The target is a helix-turn-helix protein from Pelotomaculum.

Target sequence: MRPTALKLARIKAGLRQNEVSSATGIAITTLSRLENRKARPSLMVLQKLSKVLNTPLDQLAQDYPIKEAQ

Starting antibody Fv, with heavy (H:) and light (L:) chains each numbered sequentially: VH: QVQLQQPGTELVNPGASLKMSCKTSGYTFTDYFMHWVKQTPGQGLEWIGAILPGGSYTSYSQKFKGKATLTTDTSSSTAYMQLSSLTSEDSAVYYCARWKGYKAHYWGQGTSVTVSS VL: QIVLTQSPSSLAVSVGEKVTLSCKSSQSLSIGDGKYINLAWYQQKSGRSPKLLLHWGYSRASGVPDRFTGSGSGTDFTLTISSVKAEDLAVYYCQQSFKNPRTFGGGTKLEIK

Predicted structure:
């Protein structure tokens, strides 16, 4: 399965999960679940990640299906 | 099936504003970002911006800030783009496209805008 | 912004020939170990909207024939049509989503002799 856009954006930024967690206040376990498609982020979480990772929010949002069909 | 319906042709006067529609069906409108793309004859495709229906997110190409305004009406599952202060340089075909991540899966048929002078 | 340069601007080939279209980026579009490429290819026939052919540099969209393949990494990418059919008459665009604004190449017009 292809890595999430969130994981790819973090790698592109050269950041570890703990660094993103520190910069955003998002728990490291939540970040790990988001990167592995085990959770769905709120719009506010996506805004924080978009800012820290310098990545468009719509790109980060692509991997979080409501029904898996999307 | 996913459908994005756009009006076919708009003829407008210089200096006017134009608000064009993109009516959607076949999917949950608020689950996907809507993007807009300009195509001029012989010049190719330019990304204008993106909007999340039902949310407070828009993103614009710097070139189109102040020219284009993206809105949605979730009750009618319709996205809109308004172009202001029209000039002949705005004559183009404008597409709405439902973007999935890094790619535009579904495109409207396009609205051909002619700014007469 | 990221500039995509496509070449040639046009070409004409006979049915059954192999065609290779180039897209060069002003910046690398590869992520991680180079397998993940923020590049898409579109086909646009006259009077029609663009149609997605490939995404992630080489993954075919649903319903796209296997004669269309993509390759490349870093800044240099190609679209290959292994055996051109008359219906492949179109303009082909590459497009990056590596960063905003998203940009398109200028296109390559494929004509059939």
């Amino acid at each position: 399965m292809r890595p999430t856009a969130l994981k790819l954006a973090r790698i592109k930024a050269g950041l570890r999960q703990n660094e993103v967690s520190s910069a955003t206040g998002i728990a490291i376990t939540t970040l790990s679940r988001l990167e592995n498609r085990k959770a769905r982020p709120s719009l506010m979480v996506l805004q924080k990640l978009s800012k820290v990772l310098n990545t468009p929010l719509d790109q980060l949002a692509q991997d979080y299906p409501i029904k898996e069909a999307q | 099936q996913v459908q994005l319906q756009q009006p076919g042709t708009e003829l407008v006067n210089p200096g006017a504003s134009l608000k064009m529609s993109c009516k959607t069906s076949g999917y949950t409108f608020t689950d996907y970002f809507m993007h807009w793309v300009k195509q001029t004859p012989g010049q190719g495709l330019e990304w204008i911006g993106a909007i999340l229906p039902g949310g407070s997110y828009t993103s614009y190409s710097q070139k189109f800030k102040g020219k284009a305004t993206l809105t949605t009406d979730t009750s009618s599952s319709t996205a809109y783009m308004q172009l202001s202060s029209l000039t002949s340089e705005d004559s183009a075909v404008y597409y709405c496209a439902r973007w999935k991540g890094y790619k535009a899966h579904y495109w409207g048929q396009g609205t051909s805008v002619t700014v007469s002078s | 912004q990221i500039v995509l340069t496509q070449s040639p601007s046009s070409l004409a080939v006979s049915v059954g020939e192999k065609v290779t279209l180039s897209c060069k980026s002003s910046q690398s579009l590869s992520i991680g170990d180079g397998k993940y490429i923020n590049l898409a290819w579109y086909q646009q026939k006259s009077g029609r909207s663009p149609k997605l052919l490939l995404h992630w540099g080489y993954s075919r969209a649903s319903g796209v024939p296997d004669r269309f393949t993509g390759s490349g990494s870093g800044t240099d990418f190609t679209l290959t049509i292994s055996s051109v059919k008359a219906e492949d008459l179109a303009v082909y665009y590459c497009q990056q989503s590596f960063k905003n604004p998203r940009t398109f190449g200028g296109g390559t017009k494929l004509e059939i002799k």

All structures and binding changes here are computed from modelled interfaces, not measured.

## Round 1: L:R102K

The replacement L:R102K gives a large predicted loss against the starting design. In CDR-L3, L:R102 forms a salt bridge with the target's D58 (target residues carry no prefix). Lysine keeps the charge but is shorter, and the variant cannot be placed reliably, leaving the cause unclear.

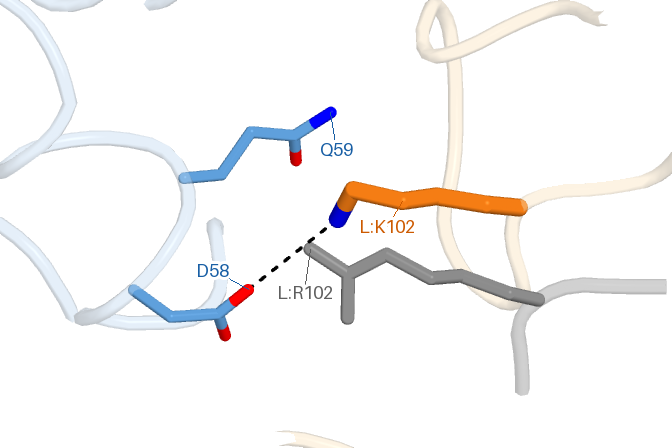
L:R102K beside D58 and Q59, with the old side chain gray, the new one orange and target residues blue. Each close-up shows one of several predicted models, with close polar atoms joined by dashes; the discussion ignores those that don't recur across predictions.

## Round 2: H:Y102L, L:Y36R, L:W56Q, L:N100W

Predicted affinity falls steeply with these four replacements. Originally, H:Y102 rests against Q59 and Q62, L:Y36 against P3 and L8, L:W56 against R2 and L8, and L:N100 against P56. No dependable binding mode emerges. Exchanging the aromatic rings around L8 for polar groups may be costly, but no replacement is isolated.

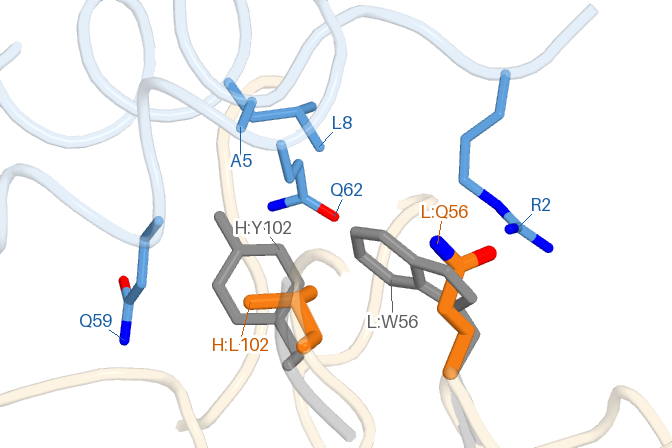
H:Y102L and L:W56Q laid onto the earlier pose, with R2, A5, L8, Q59 and Q62.

## Round 3: H:F33L, L:S59R

This pair comes out far behind in the prediction. H:F33 in CDR-H1 covers L57, D58 and A61, while L:S59 in CDR-L2 hydrogen-bonds to R2. The variant's placement is uncertain. Leucine may cover the patch less well, or the new arginine may repel R2.

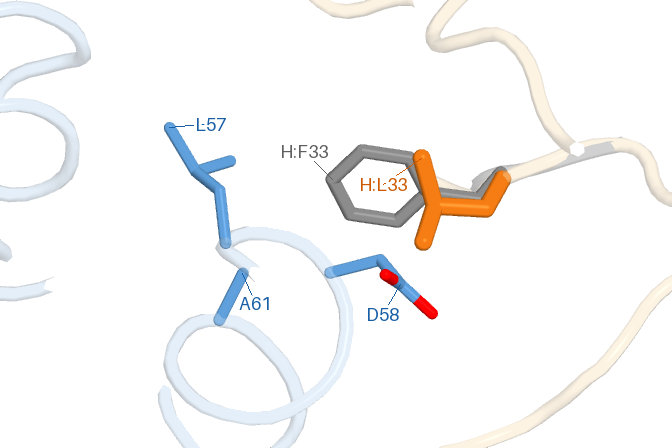
H:F33L laid onto the earlier pose, with L57, D58 and A61.

## Round 4: H:G55D, L:G32E

Together, H:G55D and L:G32E are expected to hurt. H:G55 in CDR-H2 makes no lasting contact, and L:G32 in CDR-L1 only grazes I11. With the new complex unresolved, contacts offer no explanation, though glycine allows loop conformations that other residues disfavor. The starting design remains the running best.

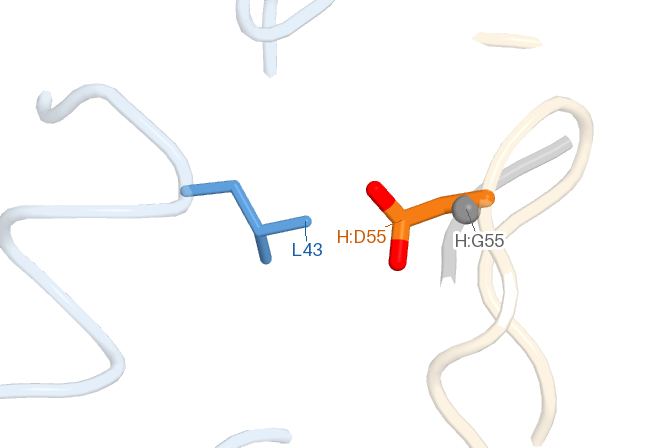
H:G55D near L43.

## Round 5: H:Y102L, L:F98W

The predicted effect of H:Y102L with L:F98W is positive, and this variant becomes the running best. Leucine in CDR-H3 only brushes Q59 and Q62, where tyrosine packed. In CDR-L3, tryptophan keeps phenylalanine's packing on K12 and extends to A9, plausibly because its larger ring covers more of that helix.

Backbone hydrogen bonds also rearrange: H:G101 gains one to Q59 as L:S97 loses its own, and L:S28 and L:S30 now bond to K12. Neither replacement can be credited alone.

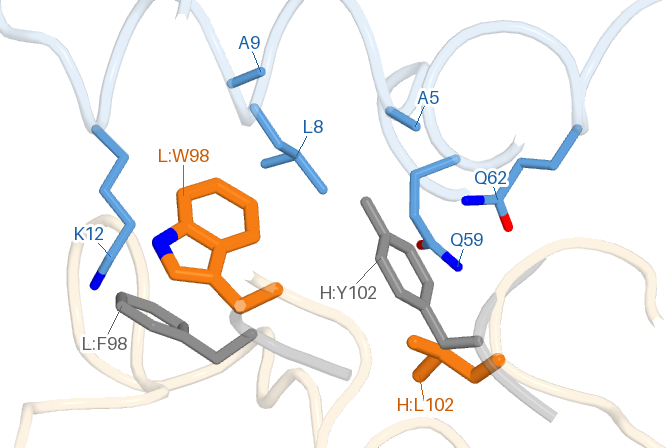
L:F98W and H:Y102L with A5, L8, A9, K12, Q59 and Q62.

## Round 6: H:A104G, L:G34T

Predicted affinity rises with H:A104G and L:G34T, and both are carried forward. H:104 in CDR-H3 has no persistent contact as either residue. L:T34 in CDR-L1 meets I11, which glycine did not, and its methyl group may suit that nonpolar neighbor.

The binder also shifts. H:H35 packs against D58, L:W56 reaches A5, and L:S97 recovers its backbone bond to Q59, while the new backbone bonds from round 5 disappear. The predicted gain may reflect this overall reseating.

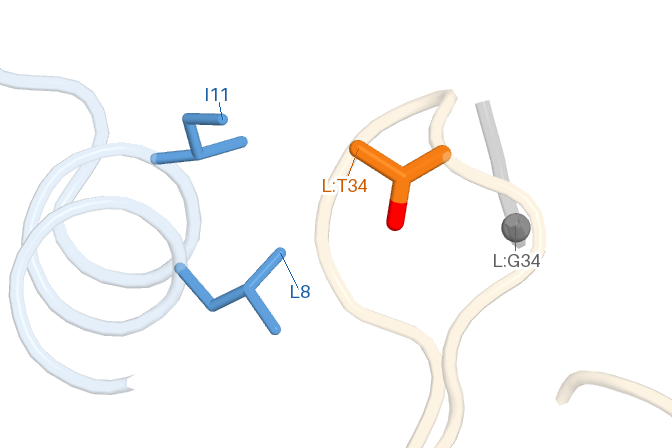
L:G34T with L8 and I11, the old binder laid onto the new pose.

## Round 7: L:R102K

Applied to the present running best, L:R102K yields a predicted gain and is kept. Lysine preserves the salt bridge with D58 but gives up arginine's packing on P56. Backbone bonds from L:S97 to Q59 and from L:W98 to K12 are also lost, so the contacts do not explain the improvement. The contrast with round 1 suggests that the preferred cation depends on the surrounding interface.

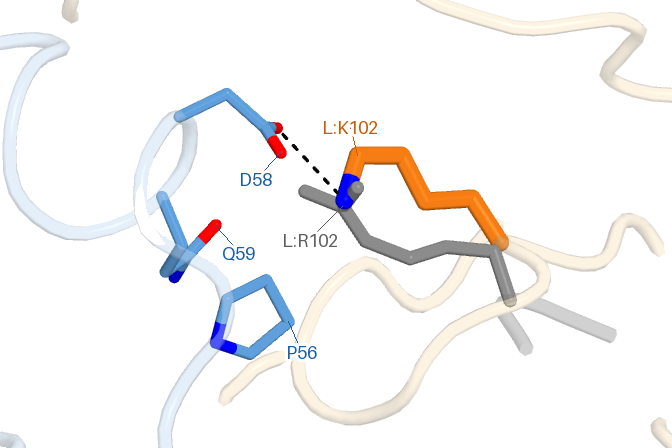
L:R102K with P56, D58 and Q59.

## Round 8: L:I31V

Predicted affinity is essentially unchanged by L:I31V, and the running best keeps isoleucine. This CDR-L1 residue lies against L8, I11 and K12. Valine, one carbon smaller, retains L8 and I11, suggesting that the side chain's reach to K12 adds little.

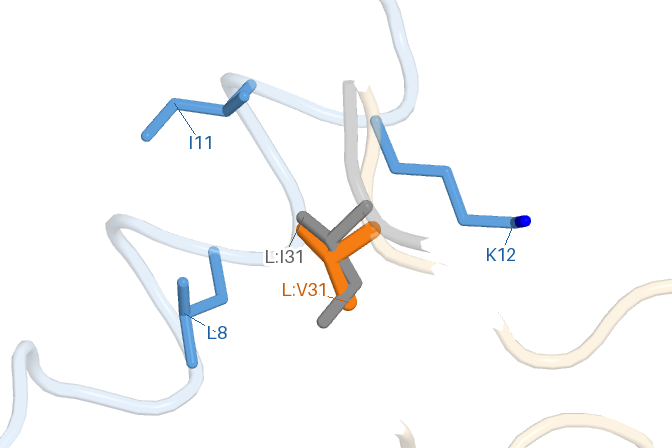
L:I31V with L8, I11 and K12.

## Round 9: H:Y32I, H:F33N, H:K100S, L:S97T

These four replacements bring a large predicted loss. In the running best, H:Y32 sits on P65 and H:F33 spans L57, D58, A61 and I66. H:K100 lightly touches Q62, as L:S97 does P56 and Q59. The variant finds no reliable orientation. A small polar asparagine seems ill suited to the largely nonpolar H:F33 site, although the other replacements may contribute.

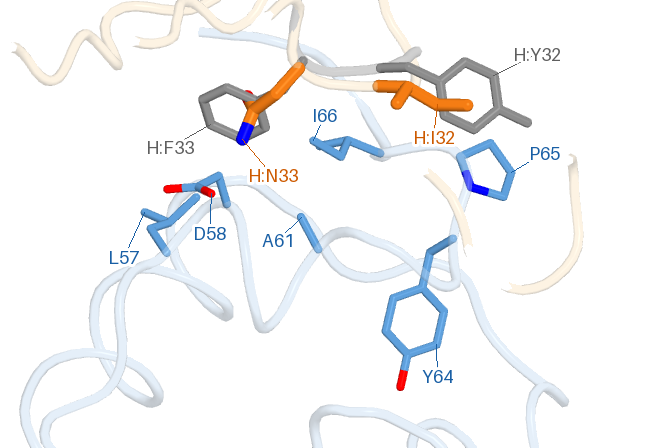
H:F33N and H:Y32I laid onto the earlier pose, with L57, D58, A61, Y64, P65 and I66.

## Round 10: H:Y32F, H:S56R, H:K100A, L:S97R

This combination comes out ahead in the prediction and becomes the running best. H:F32 maintains tyrosine's packing on P65 without the hydroxyl. In CDR-H2, H:R56 forms a salt bridge with E68, where serine merely skimmed L43.

The remaining changes converge on Q62. H:A100 packs against it more closely than lysine did, L:R97 hydrogen-bonds to it, and H:G101 pairs with it backbone to backbone. Removing the long lysine may let CDR-H3 approach, but the individual contributions are not separated.

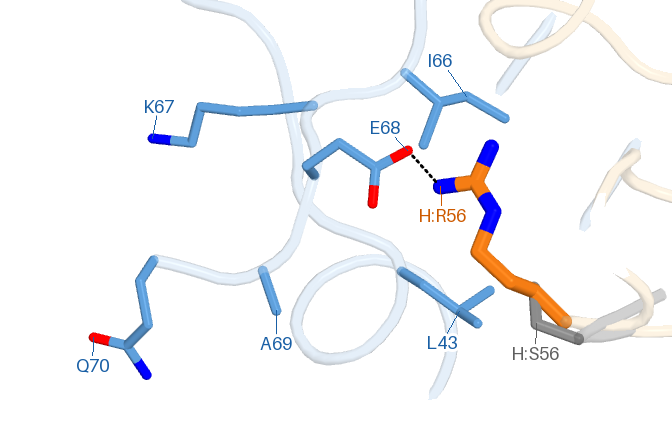
H:S56R with L43 and the stretch from I66 to Q70.

## Round 11: H:F32Y, H:F33N, H:R56F, L:W98R

The predicted effect of this set is strongly negative. The binder adopts a different pose, in which H:32 leaves P65 to hydrogen-bond with R16, and H:33 leaves the L57 patch for I11. H:56 trades E68 for packing on R2 and P3. L:98 abandons A9, K12 and Q59 for N54 and the backbone of K51 and V52. Losing the rings at H:33 and L:98 may undermine the original arrangement, and the new contacts apparently do not compensate.

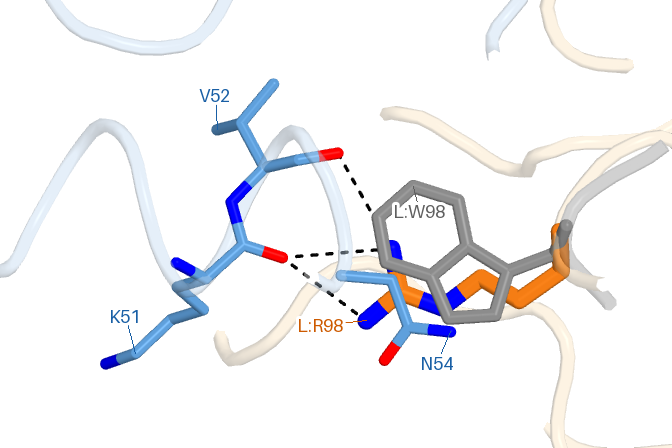
L:W98R with K51, V52 and N54, the old binder laid onto the new pose.

## Round 12: H:F33V, H:R56P, H:Y57H, L:Y36F

With these replacements, predicted affinity falls sharply. They affect the H:F33 patch, the H:R56 bridge to E68, the packing of H:Y57 on L43 and L57, and that of L:Y36 on R2, P3 and L8. No trustworthy structure results. Valine and histidine may offer too little nonpolar surface around L57, and proline could distort CDR-H2.

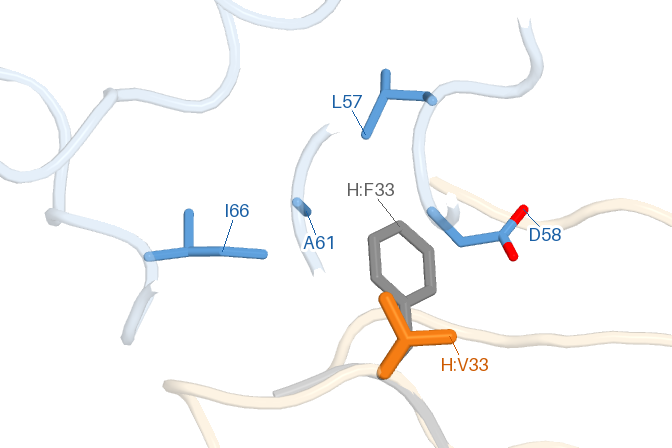
H:F33V laid onto the earlier pose, with L57, D58, A61 and I66.

## Round 13: H:F32I

On its own, H:F32I is expected to hurt. Phenylalanine lies against P65, whereas isoleucine holds no stable contact, and the hydrogen bond from L:R97 to Q62 also disappears. Since tyrosine packs here too, a flat aromatic face probably suits the proline ring better than a branched aliphatic group does.

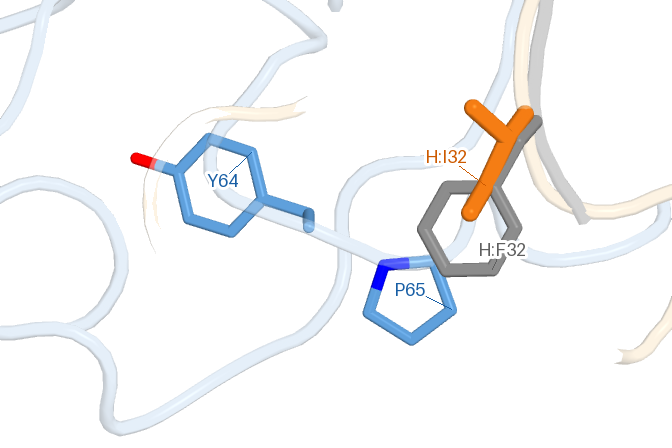
H:F32I with Y64 and P65.

## Round 14: H:R56K

H:R56K leaves the prediction about level, so arginine stays. Lysine loses the salt bridge with E68 and makes only glancing contact with L43. That bridge therefore seems dispensable, perhaps because E68 lies in a loop near the chain's end, where water could compete for it.

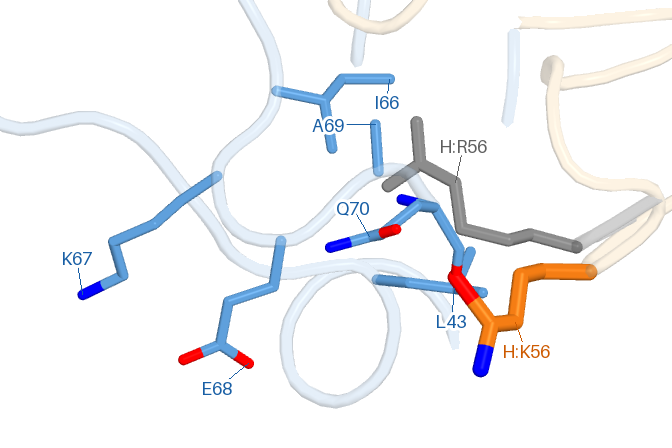
H:R56K with L43 and the stretch from I66 to Q70.

## Round 15: L:S28T, L:S30H, L:R97Y, L:K102D

A large predicted loss follows these light-chain replacements. Beforehand, L:S28 is marginally in contact with K12, L:S30 bonds to it through the backbone, L:R97 hydrogen-bonds to Q62, and L:K102 pairs with D58. The new binding geometry is undetermined. Aspartate facing D58 would turn attraction into repulsion, a likely but unisolated cause.

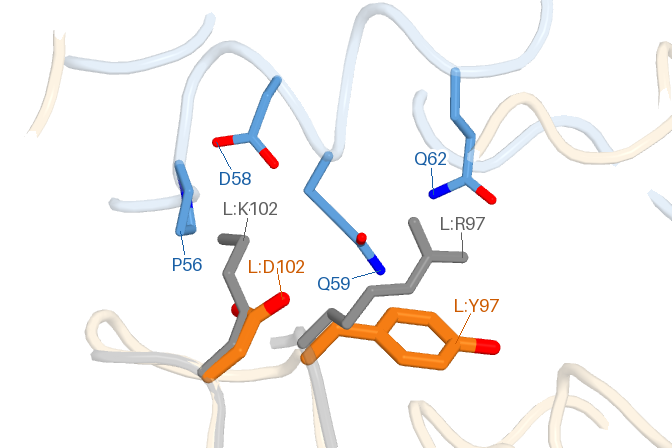
L:R97Y and L:K102D laid onto the earlier pose, with P56, D58, Q59 and Q62.

## The resulting design

The overall best is the round 10 design, which has a confidently modelled interface and comes out far ahead of the start in predicted affinity. It carries H:Y32F, H:S56R, H:K100A, H:Y102L, H:A104G, L:G34T, L:S97R, L:F98W and L:R102K.

Final sequence: VH: QVQLQQPGTELVNPGASLKMSCKTSGYTFTDFFMHWVKQTPGQGLEWIGAILPGGRYTSYSQKFKGKATLTTDTSSSTAYMQLSSLTSEDSAVYYCARWAGLKGHYWGQGTSVTVSS VL: QIVLTQSPSSLAVSVGEKVTLSCKSSQSLSIGDTKYINLAWYQQKSGRSPKLLLHWGYSRASGVPDRFTGSGSGTDFTLTISSVKAEDLAVYYCQQRWKNPKTFGGGTKLEIK

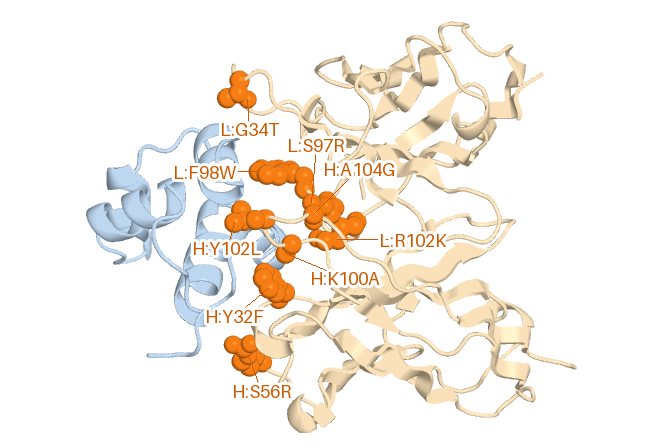
The final complex, with the target pale blue, the binder pale orange and side chains that differ from the start as orange spheres.

## What the predictions favor

The predictions favor aromatic cover over two regions of the target. H:F33 and H:Y57 occupy the surface formed by L43, L57, A61 and I66, with H:F32 nearby on P65. L:Y36, L:W56 and L:W98 cover the stretch from R2 to K12, supported by isoleucine or valine at L:31 and threonine at L:34.

Between these regions, the favored design offers D58 a cation at L:102, with the choice of lysine or arginine depending on context. It meets Q62 with a small residue at H:100, the backbone of H:G101 and a hydrogen-bond donor at L:97. The salt bridge to E68 appears optional.

The predictions disfavor isoleucine at H:32. Smaller residues at H:33, polar substitutes for the rings around L8, an acid opposite D58, and acids at H:55 and L:32 also look best avoided, although that evidence comes only from combined replacements.